The site on this MIP18 family-like domain-containing protein poses a problem of mixed chemistry. A nanobody must cover nonpolar side chains, satisfy the backbone of a strand and accommodate nearby charges, all on a surface pieced together from helices, strands and loops. Nothing here has been assayed: the structures and all effects on binding are a model's predictions.

Target sequence: MATLHAQIADLLRRVNDPELGINIVDLGLIYGLDYDDGDVTVTMSMTTPACPLSHHIKKSMREVLTPIGGIDRVHVDIVWNPAWSPAMMHPDVRPDRFRAPHA

Starting nanobody: QVQLQQSGGGLVQAGGSLRLSCAASGRTFSSYPMGWFRQAPGKEREFVGGISGSGGSTTYADSVRGRFTISRDDAKATVYLQMNSLKPEDTAVYYCATNLNQSLELSPGFAVIWGQGTQVTVSS

Predicted structure:
Amino acid sequence: MATLHAQIADLLRRVNDPELGINIVDLGLIYGLDYDDGDVTVTMSMTTPACPLSHHIKKSMREVLTPIGGIDRVHVDIVWNPAWSPAMMHPDVRPDRFRAPHA
Amino acid sequence: QVQLQQSGGGLVQAGGSLRLSCAASGRTFSSYPMGWFRQAPGKEREFVGGISGSGGSTTYADSVRGRFTISRDDAKATVYLQMNSLKPEDTAVYYCATNLNQSLELSPGFAVIWGQGTQVTVSS
């Protein structure tokens, strides 16, 4: 169980937010990960609330996870509370302080 | 790549103490919220307590407040659960957990990486 959660999180690092080009794990978008009898539930948020990108990201998530043995279904639960913010990003991928609009 | 390795469980008499450890490996431990959950036979997994990434502030379930203490050692990438005044109803499999999100407090629905579980049995 613990090994599978870590393996799933590693695979999700292959899924990028197409606007930022940063993977959804390092962006801090993954709020929860649960596994029960072949069902993976990913609880996550998005960088913007009104974005149709959720469909594309969900598709990518299923593509990277489905080949793993022991995963029958991938459920993606999009949540908006708490709202995502840049403070949730992994420190190694967060731009120094903040990217200026005009570098 | 982030994995949590638990240790320190076992059998103890009521009134006794145990210290559980949860060591993280991988690139992203320091400053992340950590927490403890437990699941008794036939019951749902319940939150025991958590510790924030920065500042080290702690929260506890009412059933363990005053008896259990959570601490962390970021240099060793380890979180501890000190359990004192143990009761038979504390018997459960204990799980540590973390989030890959520095700003998100742990809760049953907001945990990503879980330890393997450690049995704690408190005999009367």
């Amino acid at each position: 169980m613990a090994t599978l959660h870590a393996q799933i999180a590693d695979l999700l690092r292959r899924v990028n937010d197409p606007e930022l080009g940063i993977n959804i794990v390092d962006l801090g978008l993954i709020y929860g990960l649960d596994y029960d009898d072949g069902d993976v539930t990913v609880t996550m948020s998005m960088t913007t609330p009104a974005c149709p990108l959720s469909h594309h990201i969900k598709k990518s998530m299923r593509e990277v996870l489905t080949p793993i043995g022991g995963i029958d279904r991938v459920h993606v639960d999009i949540v908006w509370n708490p709202a995502w913010s840049p403070a949730m990003m992994h420190p190694d991928v967060r731009p120094d302080r903040f990217r200026a609009p005009h570098a | 790549q982030v994995q949590l390795q638990q240790s320190g469980g076992g059998l103890v008499q009521a009134g006794g103490s145990l210290r559980l450890s949860c060591a993280a490996s991988g690139r992203t431990f320091s400053s992340y919220p950590m927490g403890w959950f437990r699941q008794a036979p036939g019951k749902e997994r319940e939150f025991v307590g958590g510790i924030s990434g920065s500042g080290g502030s702690t929260t506890y379930a009412d059933s363990v407040r005053g008896r259990f203490t959570i601490s962390r050692d970021d240099a060793k990438a380890t979180v501890y659960l000190q359990m004192n005044s143990l009761k038979p109803e504390d018997t459960a499999v204990y799980y540590c957990a973390t989030n890959l999100n520095q700003s998100l407090e742990l809760s049953p629905g907001f945990a990503v990486i879980w330890g393997q579980g450690t049995q704690v049995t408190v005999s009367s």

Numbering runs sequentially along each chain, without an antibody scheme. Edited residues are always the binder's, and the residues they touch are the target's. CDR3 supplies most of the starting interface, with CDR1 and the framework contributing the rest.

The first mutant changes Gln102 to Pro and Ala111 to Val, both in CDR3. Gln102 rests on Pro91, and Ala111 makes a backbone hydrogen bond with Leu33. The modelled interface improves greatly, and this becomes the working design. Pro102 lies against Met88 and Met89, Val111 keeps the backbone bond, and CDR1 now reaches the target's His90 and Pro91, although the binder's Asn99 and Leu100 loosen their hold. Proline may stiffen the loop and valine favor a strand conformation, but their contributions cannot be separated.

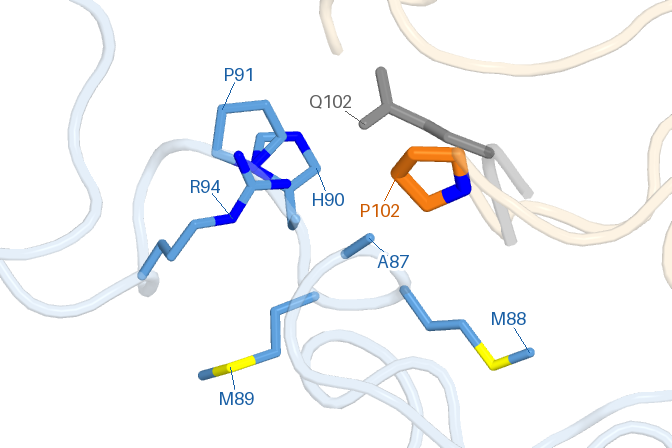
Gln102 to Pro near Met88, Met89 and Pro91, with the old side chain gray, the new one orange and target residues blue. These views use one predicted model apiece and draw its polar contacts as dashes; the text follows the consensus of the predictions, so the two can differ.

Next come Arg27 to Lys in CDR1 and Val112 to Ile in CDR3. Arg27 forms a salt bridge with Asp26 but sits against the like-charged Arg13, while Val112 covers Gly32 and Leu33. This mutant is predicted to bind worse. Lys27 finds no stable partner, and Ile112 adds a contact with Ile30, perhaps crowding the strand.

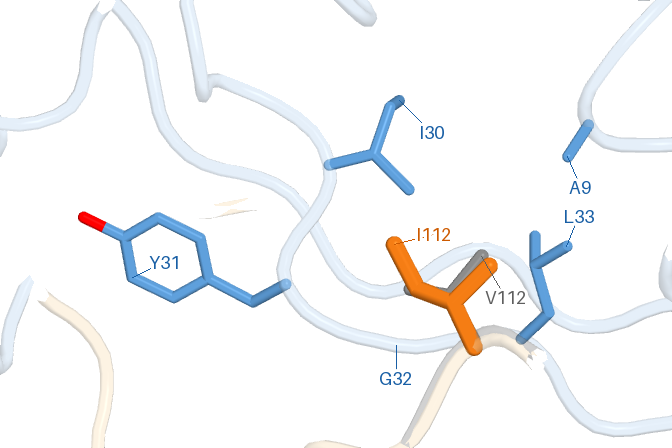
Val112 to Ile beside the target's Ile30, Gly32 and Leu33.

Leu100 in CDR3 only grazes Ala9 and Val25, and Val111 bonds to the Leu33 backbone. Changing Leu100 to Met and Val111 to Phe has a strongly negative predicted effect. The model cannot place the binder reliably, so any clash from the aromatic ring remains conjecture.

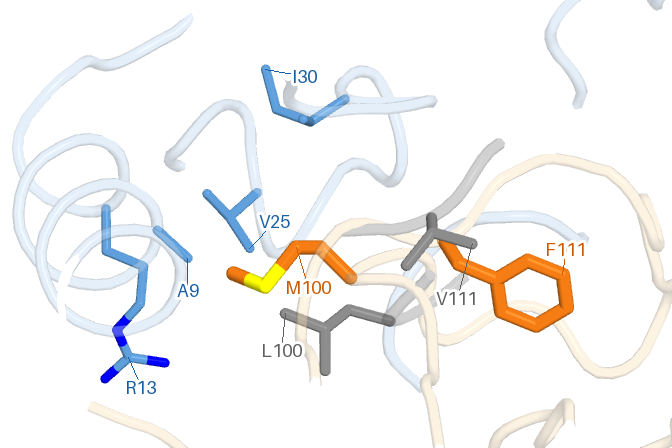
Leu100 to Met and Val111 to Phe, overlaid on the earlier pose, with Ala9, Arg13, Val25 and Ile30.

Val112 to Ile is then paired with Ile113 to Val. The old residues cover the strand at Gly32 and Leu33 and the helix at Ala6 and Ala9, respectively. The mutant scores far below the working design. Ile112 again reaches Ile30, but Val113 merely brushes His5 and Ala6, suggesting that it is too short to fill the space against the helix.

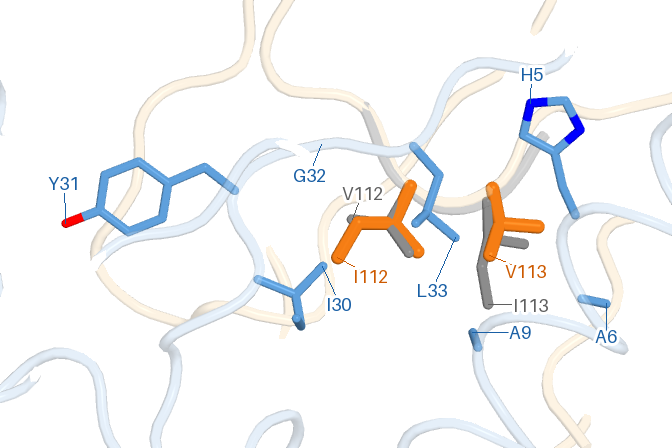
Val112 to Ile and Ile113 to Val among His5, Ala6, Ala9 and target residues Ile30 to Leu33.

In CDR1, Arg27 to Met removes the charge facing Arg13 and Asp26, and Tyr32 to Asn removes a ring lying on His90. Together they are predicted to be very harmful. No dependable complex emerges; possibly a small amide cannot replace the broad aromatic contact with histidine.

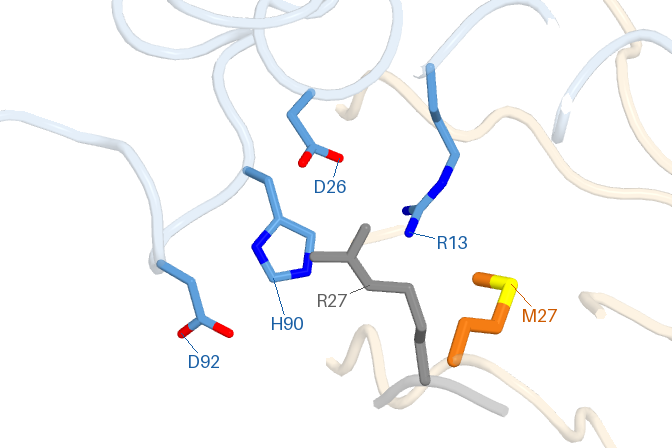
Arg27 to Met, overlaid on the earlier pose, near Arg13, Asp26, His90 and Asp92.

The next mutant takes Ser103 to Pro and Phe110 to Gly in CDR3. Ser103 touches Ala87 and Met88, and Phe110 sits against Tyr31 and Pro82. The modelled interface deteriorates sharply, leaving the binding mode uncertain. Glycine gives up a whole hydrophobic ring and proline restricts the backbone, so either could be responsible.

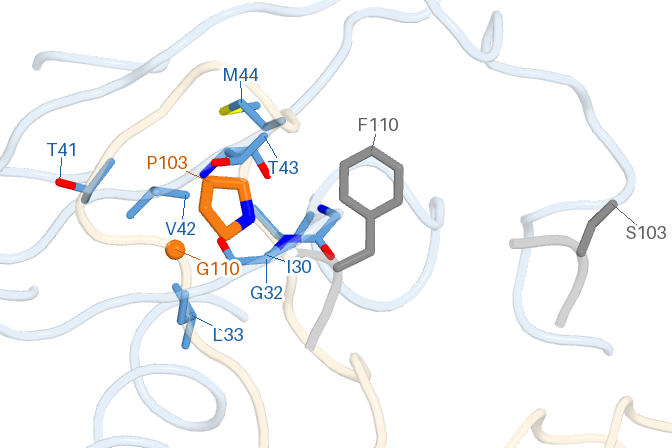
Ser103 to Pro and Phe110 to Gly, overlaid on the earlier pose, near the target's Tyr31 and Thr43.

Arg27 to Val, at the Asp26 salt bridge, comes with Leu100 to Met, at the light contact with Ala9 and Val25. Predicted binding is much worse, with no trustworthy pose. Met100 has now appeared in two poor mutants, which casts suspicion on it without isolating it.

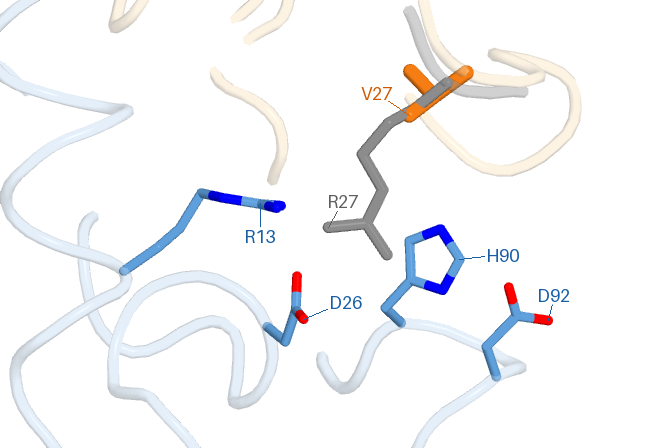
Arg27 to Val, overlaid on the earlier pose, with Arg13, Asp26, His90 and Asp92.

Tyr32 to Pro replaces the ring on His90, while Leu100 to Phe enlarges the side chain skimming Ala9 and Val25. The predicted effect is strongly negative. Phe100 does sit more firmly on both residues, but Pro32 loses touch with the target. The binder's Arg27 and Phe29 take over His90, Arg27 pairs with the target's Asp92, and contacts with Ala87, Met89 and Pro91 disappear. The rearrangement apparently costs more than it gains.

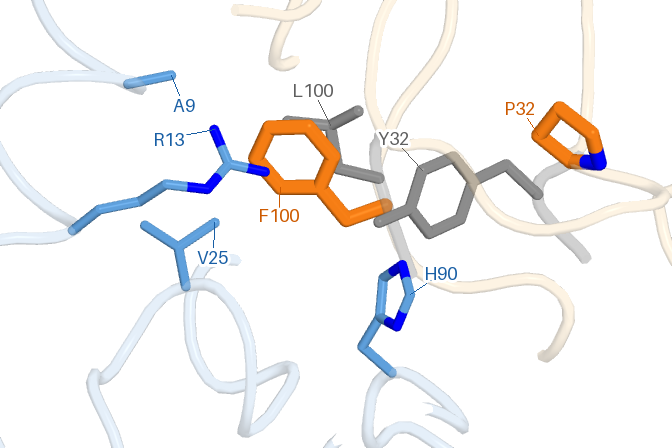
Leu100 to Phe and Tyr32 to Pro with Ala9, Arg13, Val25 and His90.

Another CDR3 mutant combines Leu100 to Ile, beside Ala9 and Val25, with Leu104 to Arg, where leucine nestles against Tyr31 and Pro82. It scores far below the working design and cannot be positioned with confidence. Forcing a charge into that largely nonpolar patch is a plausible cause.

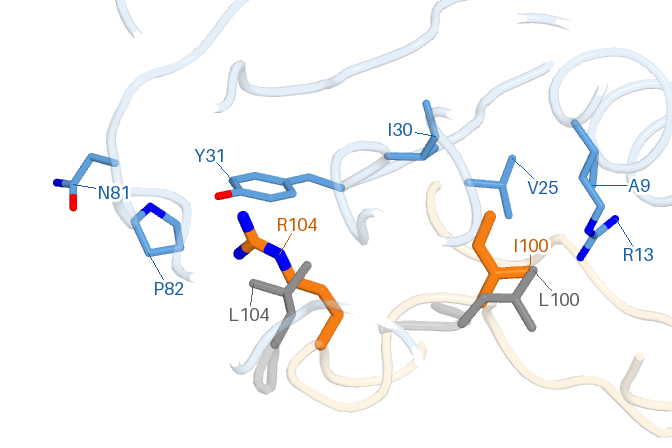
Leu104 to Arg and Leu100 to Ile near the target's Val25, Tyr31 and Pro82.

Pro102 to Tyr and Ser103 to Ala alter the turn that covers Ala87, Met88 and Met89. The pair is predicted to be harmless but no real advance, so the working design stays. Tyr102 spreads from Met88 to Pro91 and makes a backbone hydrogen bond with Met88, while Ala103 keeps the serine's contacts. CDR1 lets go of His90 and Pro91, which may cancel the gain.

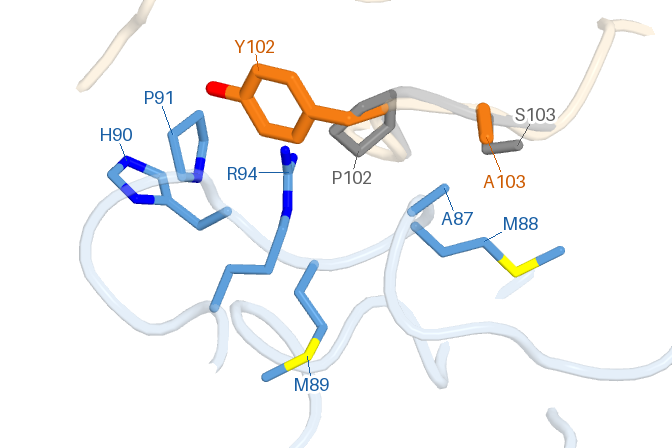
Pro102 to Tyr and Ser103 to Ala along target residues Ala87 to Pro91.

Arg27 to Met, between Arg13 and Asp26, is now tried with Ser31 to Ala, a CDR1 position resting on Pro91. The mutant is predicted to bind better and becomes the working design. Met27 makes no lasting contact, Ala31 stays on Pro91, and the binder's Thr28 gains a hydrogen bond to His90. Relief of repulsion from Arg13 may outweigh the lost salt bridge, or alanine may better suit the nonpolar proline ring. The result also points to Asn32 as the likelier problem in the earlier Met27 mutant.

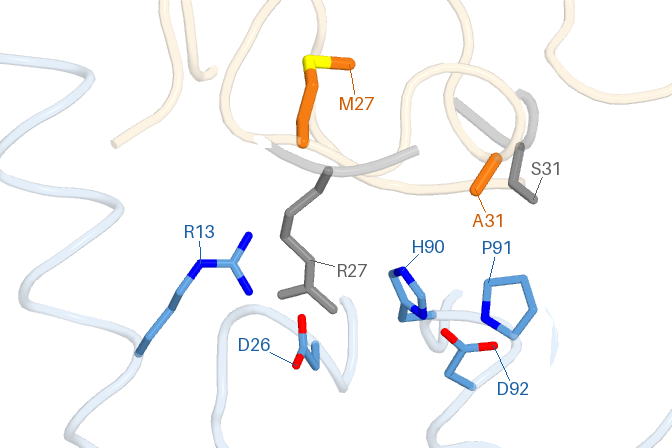
Arg27 to Met and Ser31 to Ala with Arg13, Asp26, His90 and Pro91.

On this background, Leu100 lightly touches Ala9, Arg13 and Val25, and Ser103 meets Ala87. With Leu100 to Ser and Ser103 to Gly, the modelled interface deteriorates badly. No reliable arrangement is found, perhaps because smaller residues leave CDR3 too loose.

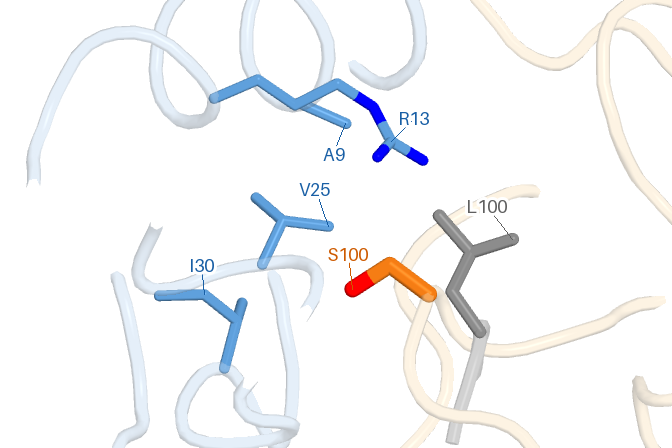
Leu100 to Ser, overlaid on the earlier pose, near Ala9, Arg13 and Val25.

Phe110 to Asn exchanges the ring on Tyr31 and Pro82 for an amide, and Ile113 to Tyr puts a ring where isoleucine meets Ala6. The combination is predicted to be very harmful. Tyr113 reaches both Ala6 and Ala9, but Asn110 only skims Tyr31 and Gly32. As with Gly110, lost hydrophobic burial is the likely cost.

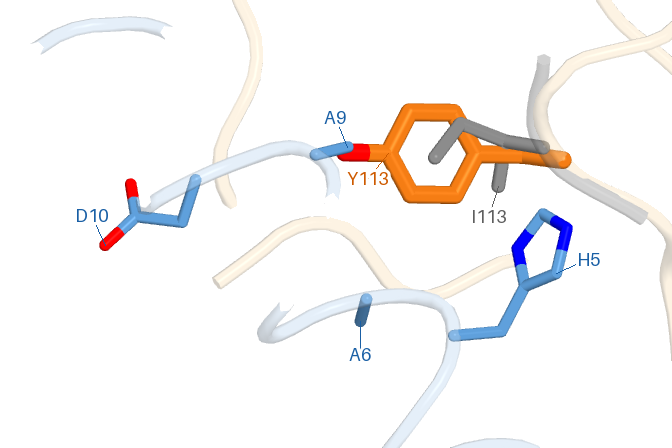
Ile113 to Tyr beside His5, Ala6, Ala9 and Asp10.

Pro102 to Arg, against Met88 and Met89, is combined with Val112 to Thr, over Gly32 and Leu33. This mutant scores far below the working design, and its placement is uncertain. Both edits bring polar groups to nonpolar contacts, where shedding water is probably expensive.

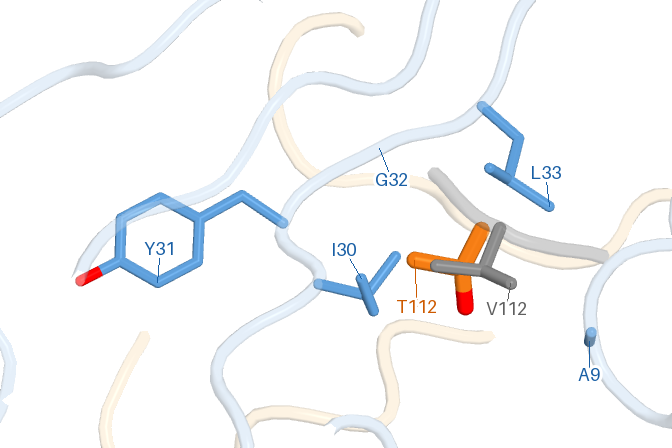
Val112 to Thr, overlaid on the earlier pose, with Ala9 and target residues Ile30 to Leu33.

Met27 to Arg restores the original residue where methionine has no regular partner, while Val112 to Ser shrinks the side chain on Gly32 and Leu33. The predicted effect is heavily negative, and the model settles on no clear complex. Since earlier designs dock with Arg27, the small polar serine is the stronger suspect.

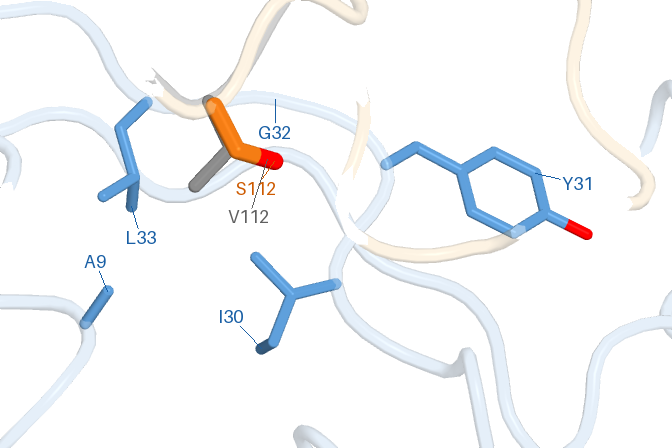
Val112 to Ser, overlaid on the earlier pose, with Ala9 and target residues Ile30 to Leu33.

Tyr32 to Thr shortens the residue on His90, and Leu104 to Phe enlarges the one against Tyr31 and Pro82. The pair is predicted to bind far worse, again without a credible pose. Losing the tyrosine fits the earlier pattern, though phenylalanine may also overfill its patch.

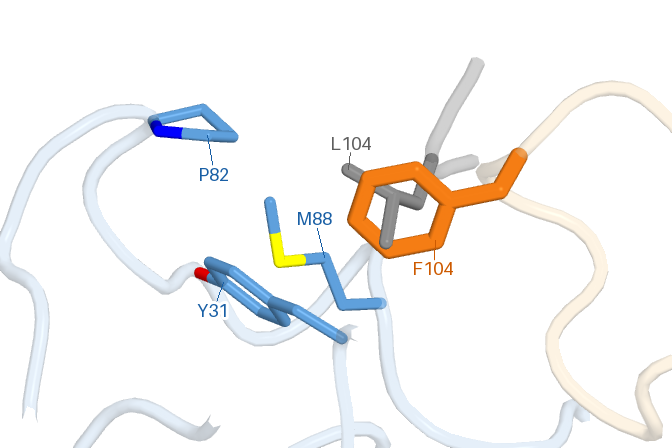
Leu104 to Phe near the target's Tyr31, Pro82 and Met88.

The best design overall carries Arg27 to Met, Ser31 to Ala, Gln102 to Pro and Ala111 to Val. It scores far above the starting nanobody, and its interface is modelled with confidence.

Final sequence: QVQLQQSGGGLVQAGGSLRLSCAASGMTFSAYPMGWFRQAPGKEREFVGGISGSGGSTTYADSVRGRFTISRDDAKATVYLQMNSLKPEDTAVYYCATNLNPSLELSPGFVVIWGQGTQVTVSS

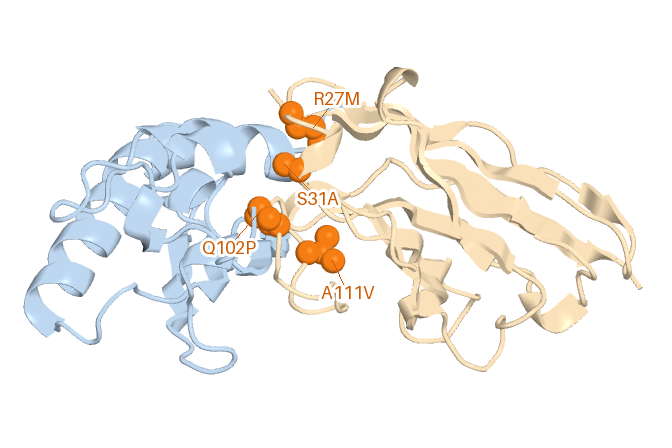
The final complex, with the target pale blue, the binder pale orange and changed side chains as orange spheres.

The predictions favor a largely hydrophobic CDR3, although paired edits make each preference an inference. Binder residues Leu104 and Phe110 cover the target's Tyr31 and Pro82, Val111 bonds to the Leu33 backbone, Val112 fits over Gly32, and Ile113 meets Ala6. Asn101 hydrogen-bonds to the backbone of the target's Gly28. Along the target's Ala87 to Pro91, the model prefers proline or tyrosine at binder position 102, small residues at 31 and 103, and Tyr32 against His90, helped by Thr28. Position 27 needs no salt bridge. The predictions argue against polar or charged residues at 104, 110 and 112, extra bulk at 111 or 112, and shortening Ile113. They also discourage replacing Tyr32 or Leu100, light as the leucine's contacts are.